An arginine on an exposed strand, with a neighbouring helix carrying a tryptophan and a glutamate, marked the site on the target, a ubiquitin-like domain-containing protein from Sphaerosporella brunnea. The binder was a nanobody.

Target sequence: MGKNQRSTPPDGADIVVVITAHGLIDPMTIRVPAGETLQWLCYLLAHEFGIVSDHIVFIDEEGNSLPPMNHRVANLCYHGLQYQQFPRGWGYRFEAVIDE

Starting nanobody: QVQLVESGGGLVQAGGSLRLSCAVSGRPFSIYAMGWFRQAPGKEREFVAGISMSGDSTYVADSAKGRFTISRDNAKNSVYLQMDSLKPEDTALYYCAAAIGDFSGGPLDEEFFNYWGQGTQVTVSS

The two are predicted to dock like this:
Amino acid sequence: MGKNQRSTPPDGADIVVVITAHGLIDPMTIRVPAGETLQWLCYLLAHEFGIVSDHIVFIDEEGNSLPPMNHRVANLCYHGLQYQQFPRGWGYRFEAVIDE
Amino acid sequence: QVQLVESGGGLVQAGGSLRLSCAVSGRPFSIYAMGWFRQAPGKEREFVAGISMSGDSTYVADSAKGRFTISRDNAKNSVYLQMDSLKPEDTALYYCAAAIGDFSGGPLDEEFFNYWGQGTQVTVSS
């Protein structure tokens, strides 16, 4: 019995992020280069949806806050998220909440 | 809303060149990674080339490597595909596509692209 096939991303690998959000019909799948942060992802979502980035909060599937926005998405495995396989590649699943 | 309009397709003899353009409107172009795909009659749509948001990273599919070059001009909200040494096998409908997200290299699945043009026909005669 081994551990997961992969527990951390390979160096330099793009990360697949599967994001759910209140008000979205379907989960979004976003490709994130290894060096990009939660802040980068937050700005991308804000621009795409026409909302203020300061109002976006990321939480894991258990309702816990993700680490501060300056953390790299690739490193979320060191902060309690499971690096796992999705149909479009390896990465993480978490939720975006609009804090109004 | 984001709109993609391809141009520059046409009929060309084998060995010739074409330059495809894709104009992007509706949202800031600089927040999208861009790609070119093509679909020949009776075949699945396939990835041809991709370019990162900044333009610093590009990838060209093996079938076109050394012959096709992707570039972008963020000031003109446009992406280009320069096609040289064209072959009859390059005959296809060429699509421009935009992704919410970015990439650092390698071929991209069409599922990562959120917005698509209607395509421009390239026909290479022998």

Binding was never measured; all structures and outcomes here were computed predictions. Numbering ran sequentially along each chain, not by an antibody scheme.

At the start, the binder's CDR3 loop lay along target Arg31, CDR1 met target His47 and Glu48, and CDR2 touched target Trp40. Each mutant was compared with the parent sequence, meaning the best design up to that point.

## Mutant 1: position 103

Changing binder phenylalanine 103 to tyrosine was predicted to be severely damaging. Phe103 had only grazed target Asp14, Arg31 and Pro33, and the mutant had no reliable pose. Such light contacts did not explain the cost of an added hydroxyl.

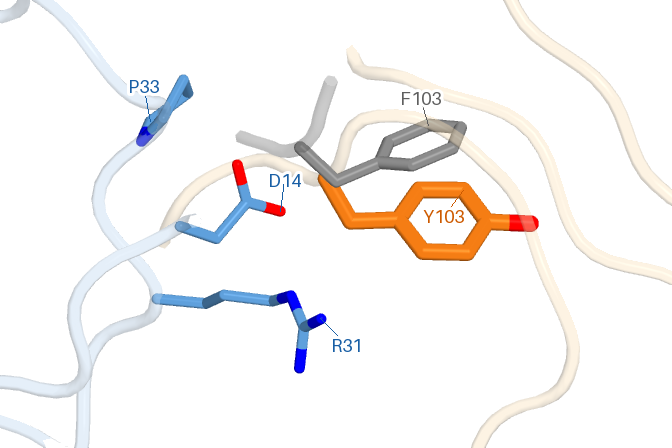
Phenylalanine 103 to tyrosine, with the old side chain gray, the new one orange, and target Asp14, Arg31 and Pro33 blue. Only one of the repeated predictions is pictured each time, with dashes for its possible hydrogen bonds; a bond that most other predictions lack is treated as absent in the text.

## Mutant 2: position 102

With aspartate 102 changed to glutamate, the binder underperformed badly in silico. Asp102 had made a backbone-to-backbone hydrogen bond with target Arg31 and rested against Pro33 and Trp40. No dependable complex emerged, suggesting that the same charge on a longer side chain fitted poorly.

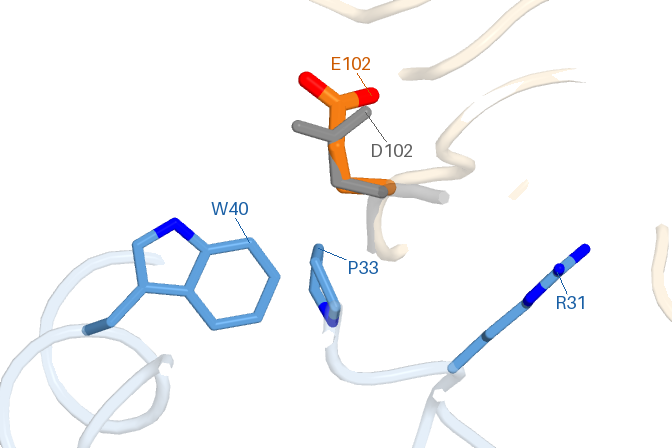
Aspartate 102 to glutamate, beside target Arg31, Pro33 and Trp40.

## Mutant 3: positions 100 and 103

Two binder replacements, isoleucine 100 to valine and phenylalanine 103 to leucine, gave far lower predicted affinity. Ile100 had nestled against target Met28, Leu44 and Glu48, while Phe103 skimmed the surface around target Arg31. The mutant could not be placed confidently. Both side chains shrank, but neither could be blamed individually.

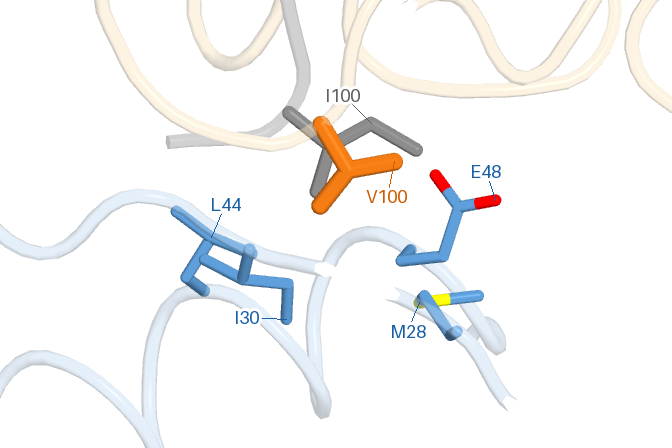
Isoleucine 100 to valine, with target Met28, Ile30, Leu44 and Glu48.

## Mutant 4: position 104

Binder serine 104 to glycine underperformed by a wide margin in silico. Ser104 had hydrogen-bonded to target Asp14 through both backbone and side chain. Glycine removed the hydroxyl and probably loosened the loop, which may be why no convincing pose was found.

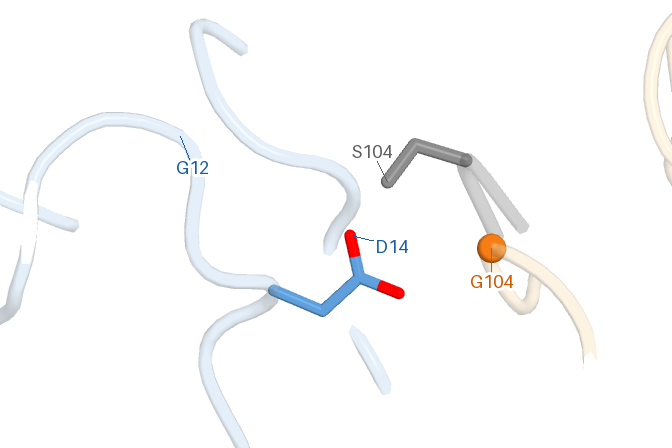
Serine 104 to glycine, near target Gly12 and Asp14.

## Mutant 5: position 115

Changing binder tyrosine 115 to histidine was predicted to be highly advantageous. Both rings lay against target Glu48 and hydrogen-bonded to it. The gains appeared elsewhere: binder Ile31 reached target Leu44, the backbone of binder Gly105 bonded to target Arg31, and binder Asp109 met target Arg88. The smaller ring may have let the loops settle closer. This mutant became the parent sequence.

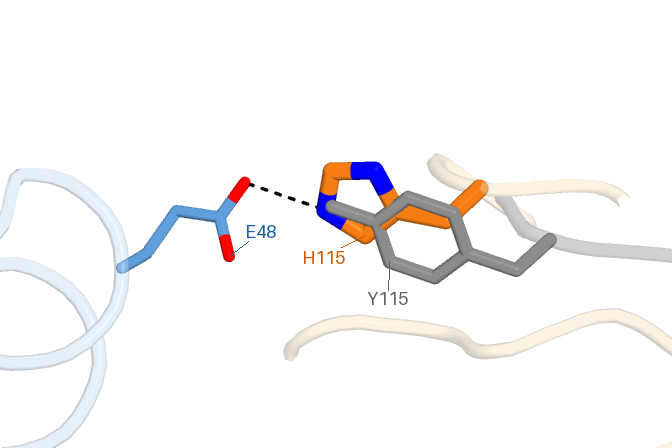
Tyrosine 115 to histidine, next to target Glu48.

## Mutant 6: positions 101 and 112

Binder glycine 101 to tryptophan, combined with phenylalanine 112 to tyrosine, sharply lowered predicted affinity. Gly101 had lightly touched target Ile30, Arg31, Trp40 and Leu44, and Phe112 had packed among target Val16, Thr29, Ile30, Arg31 and Arg88. No trustworthy pose remained. Crowding by the indole or burial of the new hydroxyl could have been responsible.

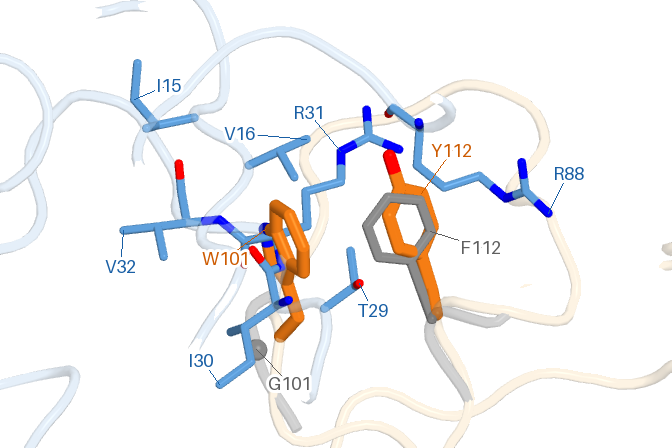
Glycine 101 to tryptophan and phenylalanine 112 to tyrosine, overlaid on the earlier pose near target Val16, Thr29, Ile30, Arg31 and Arg88.

## Mutant 7: position 102

The binder with aspartate 102 changed to serine greatly underperformed in silico. Its position on the target was uncertain, whereas Asp102 had sat against target Arg31, Pro33 and Trp40. A small polar group apparently could not stand in for the carboxylate.

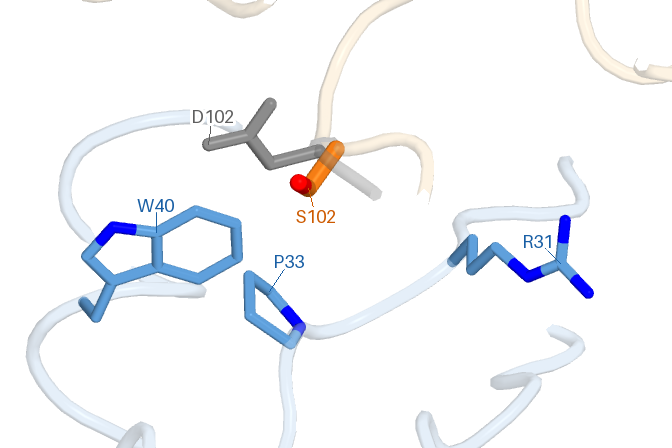
Aspartate 102 to serine, with target Arg31, Pro33 and Trp40.

## Mutant 8: position 114

After binder asparagine 114 was changed to glutamine, predicted affinity was higher. Asn114 had merely brushed target Met28; Gln114 hydrogen-bonded to the backbone of target Thr29. The extra methylene probably brought the amide within reach of the strand. Although binder Ile100 lost its contact with target Met28, the replacement joined His115 in the parent sequence.

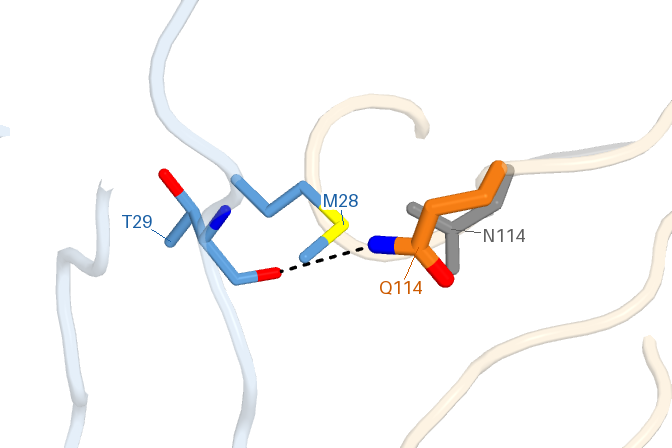
Asparagine 114 to glutamine, beside target Met28 and Thr29.

## Mutant 9: position 102

Binder aspartate 102 to asparagine was predicted to be very damaging. The parent's contacts with target Arg31, Pro33 and Trp40 gave way to no reliable arrangement. Because asparagine nearly matches aspartate in shape, the negative charge seemed to matter.

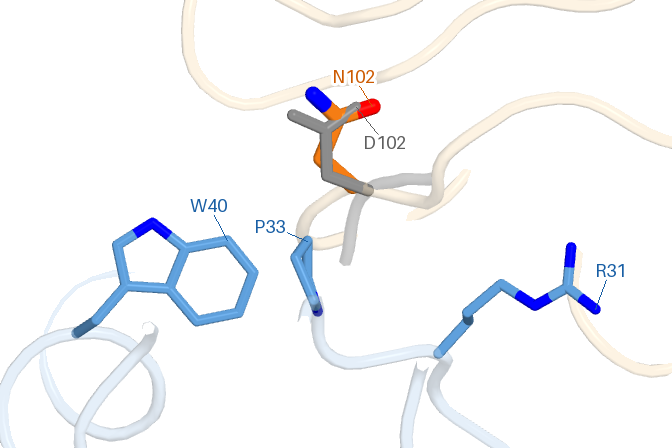
Aspartate 102 to asparagine, overlaid on the earlier pose with target Arg31, Pro33 and Trp40.

## Mutant 10: position 102

Changing binder aspartate 102 to lysine left predicted affinity much lower. No credible complex was obtained. A long, positive side chain was plausibly a poor match for the spot Asp102 had occupied beside target Arg31, itself positive.

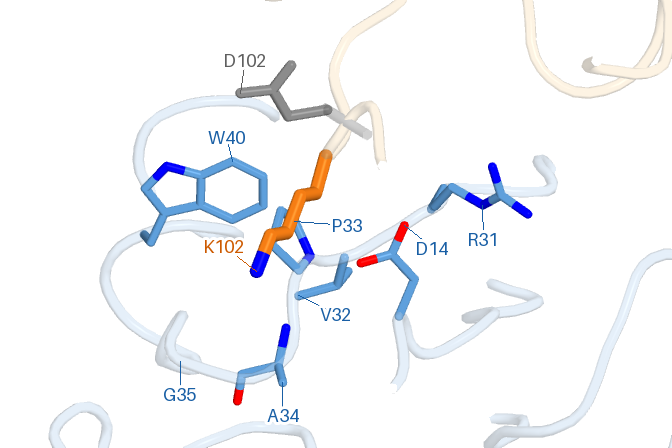
Aspartate 102 to lysine, overlaid on the earlier pose near target Asp14, Arg31, Pro33 and Trp40.

## Mutant 11: positions 100 and 109

A binder combining isoleucine 100 to leucine with aspartate 109 to tryptophan outperformed the parent sequence in silico. Ile100 had touched target Ile30 and Glu48, whereas Leu100 lay against target Met28, Leu44 and Glu48, perhaps suiting that largely hydrophobic patch better. Trp109 gave up the aspartate's salt bridge to target Arg88 but still packed there, as aromatic rings often do with arginine.

Binder Pro107 gained a backbone hydrogen bond to target Arg31 and binder Gln114 reached target Met28, while binder Glu111 let go of target Thr29. Both replacements were carried forward, their separate contributions unknown.

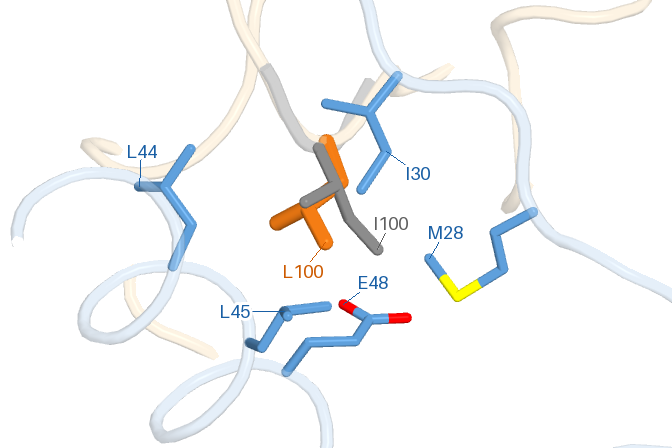
Isoleucine 100 to leucine, among target Met28, Ile30, Leu44, Leu45 and Glu48.

## Mutant 12: positions 111 and 115

Together, binder glutamate 111 to serine and histidine 115 to tyrosine were predicted to be strongly damaging. Ser111 still touched target Arg88, but a hydrogen bond replaced the salt bridge. Tyr115 kept the hydrogen bond to target Glu48 without the packing. Binder Arg27, Pro28 and Gln114 also lost packing, against target Glu48, His47 and Met28 respectively. Either replacement could have contributed.

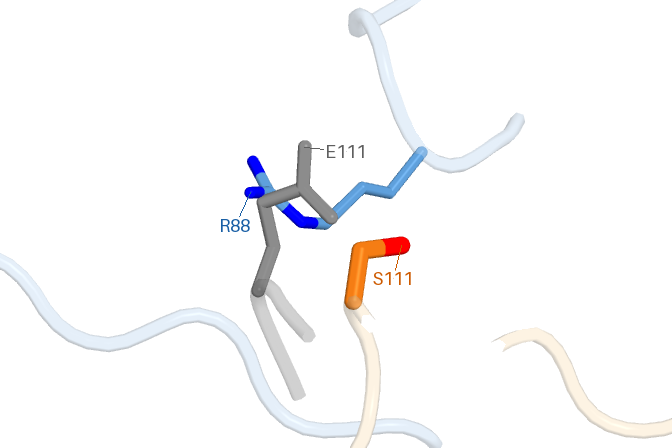
Glutamate 111 to serine, next to target Arg88.

## Mutant 13: position 115

On its own, binder histidine 115 to tyrosine underperformed in silico. Contacts with target Glu48 persisted and binder Met53 reached target Leu44, but binder Pro28 left target His47 and binder Gln114 lost its bond to target Thr29. The milder decline than in mutant 12 suggested that removing the Glu111 salt bridge had carried its own cost.

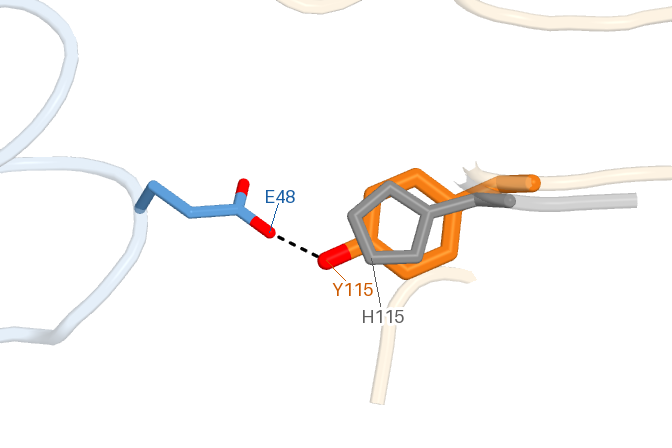
Histidine 115 to tyrosine, beside target Glu48.

## Mutant 14: position 107

With binder proline 107 changed to valine, predicted affinity fell steeply. The backbone hydrogen bond to target Arg31 dwindled to a glancing contact, and binder Leu108 came away from the same arginine. Proline's rigid ring had probably held this stretch in shape.

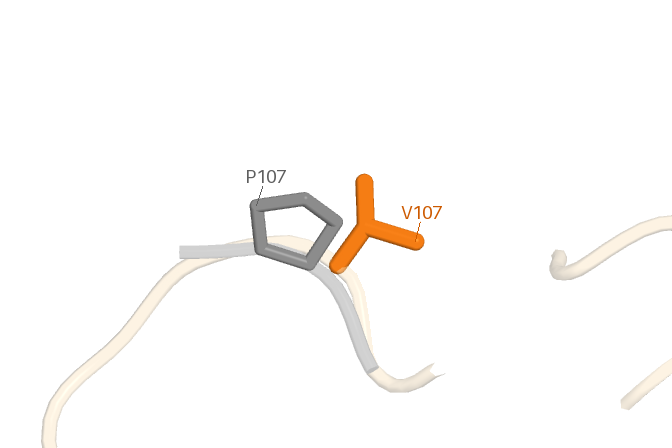
Proline 107 to valine, with no target residue near enough to draw.

## Mutant 15: positions 32 and 100

Binder tyrosine 32 to proline plus leucine 100 to methionine underperformed heavily in silico. Tyr32 had hydrogen-bonded to target Glu48; Pro32 made no lasting contact. Binder Arg27 also lost target Glu48, and binder Ile31 lost target His47. Met100 kept target Met28 and Glu48 while trading Leu44 for Ile30 and Leu45. Disruption of CDR1 was a plausible cause, though the replacements were not separated.

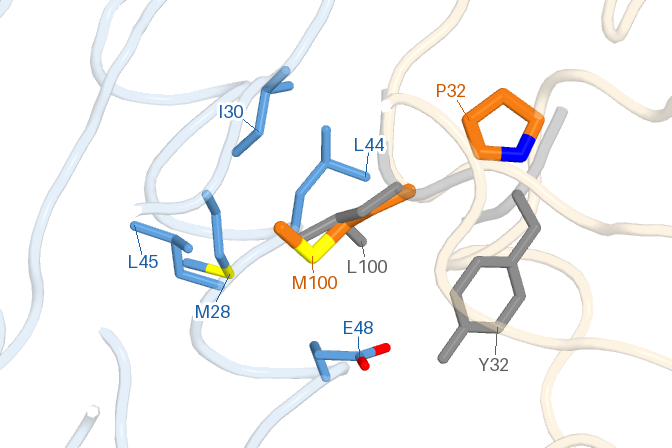
Leucine 100 to methionine and tyrosine 32 to proline, with target Met28, Ile30, Leu44, Leu45 and Glu48.

## Mutant 16: position 102

Changing binder aspartate 102 to tyrosine gave far lower predicted affinity. Tyr102 retained the backbone bond to target Arg31 and the contact with Pro33, but leaned on target Asp14 instead of Trp40. Binder Ser104 lost its bonds to that aspartate, and binder Phe103 left target Arg31. The bulky ring appeared to displace its neighbours.

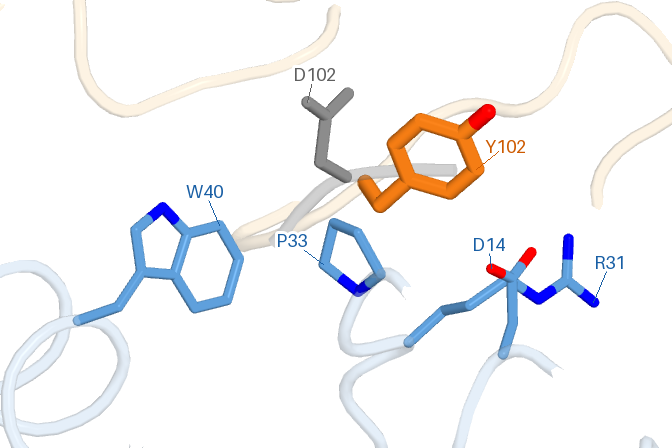
Aspartate 102 to tyrosine, among target Asp14, Arg31, Pro33 and Trp40.

## Mutant 17: position 105

Binder glycine 105 to asparagine was predicted to be tolerated, with little change either way. Asn105 kept the backbone hydrogen bond to target Arg31 and also bonded through its side chain, while binder Phe112 lost contact with target Ile30. Gain and loss may have cancelled, and the parent sequence was retained.

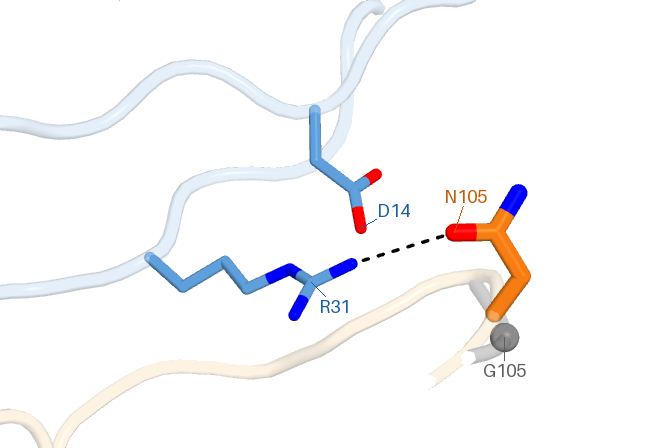
Glycine 105 to asparagine, near target Asp14 and Arg31.

## Mutant 18: position 108

Changing binder leucine 108 to glutamate left predicted affinity about level. Glu108 still lay against target Arg31 and added a salt bridge. However, binder Phe103 lost its packing and Gly105 its backbone bond with that arginine, and binder Ser104 lost its backbone bond to target Asp14. These losses possibly offset the charge pair; the replacement was not kept.

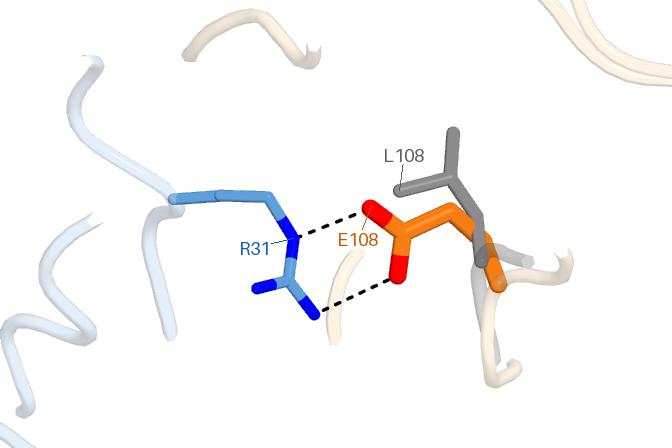
Leucine 108 to glutamate, beside target Arg31.

## Mutant 19: position 31

Binder isoleucine 31 to arginine underperformed in silico. The isoleucine had packed against target Leu44 and His47, whereas the arginine only skimmed them and Tyr43. A compact hydrophobic side chain seemed better suited to this helix face than a long, charged one.

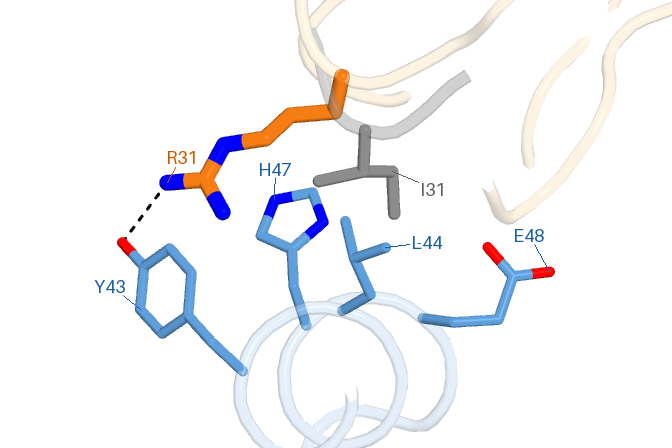
Binder isoleucine 31 to arginine, with target Tyr43, Leu44, His47 and Glu48.

## The resulting design

The best design was mutant 11, which carried Leu100, Trp109, Gln114 and His115 and far outperformed the starting nanobody in silico, with a confidently modelled interface.

Final nanobody: QVQLVESGGGLVQAGGSLRLSCAVSGRPFSIYAMGWFRQAPGKEREFVAGISMSGDSTYVADSAKGRFTISRDNAKNSVYLQMDSLKPEDTALYYCAAALGDFSGGPLWEEFFQHWGQGTQVTVSS

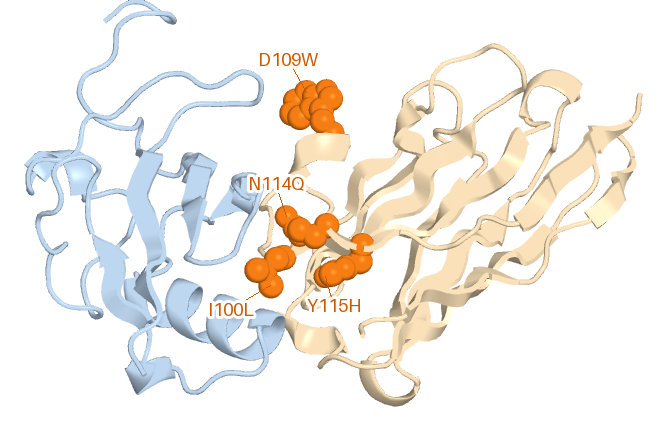
The whole final complex, with the target pale blue, the binder pale orange, and side chains that differ from the start as orange spheres.

The predictions favored a CDR3 that wrapped target Arg31 in backbone hydrogen bonds. That went with a short, acidic Asp102, a hydroxyl at Ser104 for target Asp14, a rigid Pro107, and phenylalanine at 103. Around target Arg88 they favored acidic Glu111, accompanied by aromatic Trp109 and Phe112. Target Met28 and Leu44 suited aliphatic partners, supplied by binder Leu100 and Ile31, and the backbone of target Thr29 suited the longer amide of Gln114. Target Glu48 was held by hydrogen-bond donors: binder Arg27, Tyr32 and a compact His115.

Extra polar contacts at binder positions 105 and 108 brought no predicted gain. The predictions disfavored every replacement tried at 102, tyrosine at 103 or 115, glycine at 104, valine at 107 and arginine at 31. Bulk at 101 and proline at 32 also looked best avoided, though each was seen only alongside another replacement.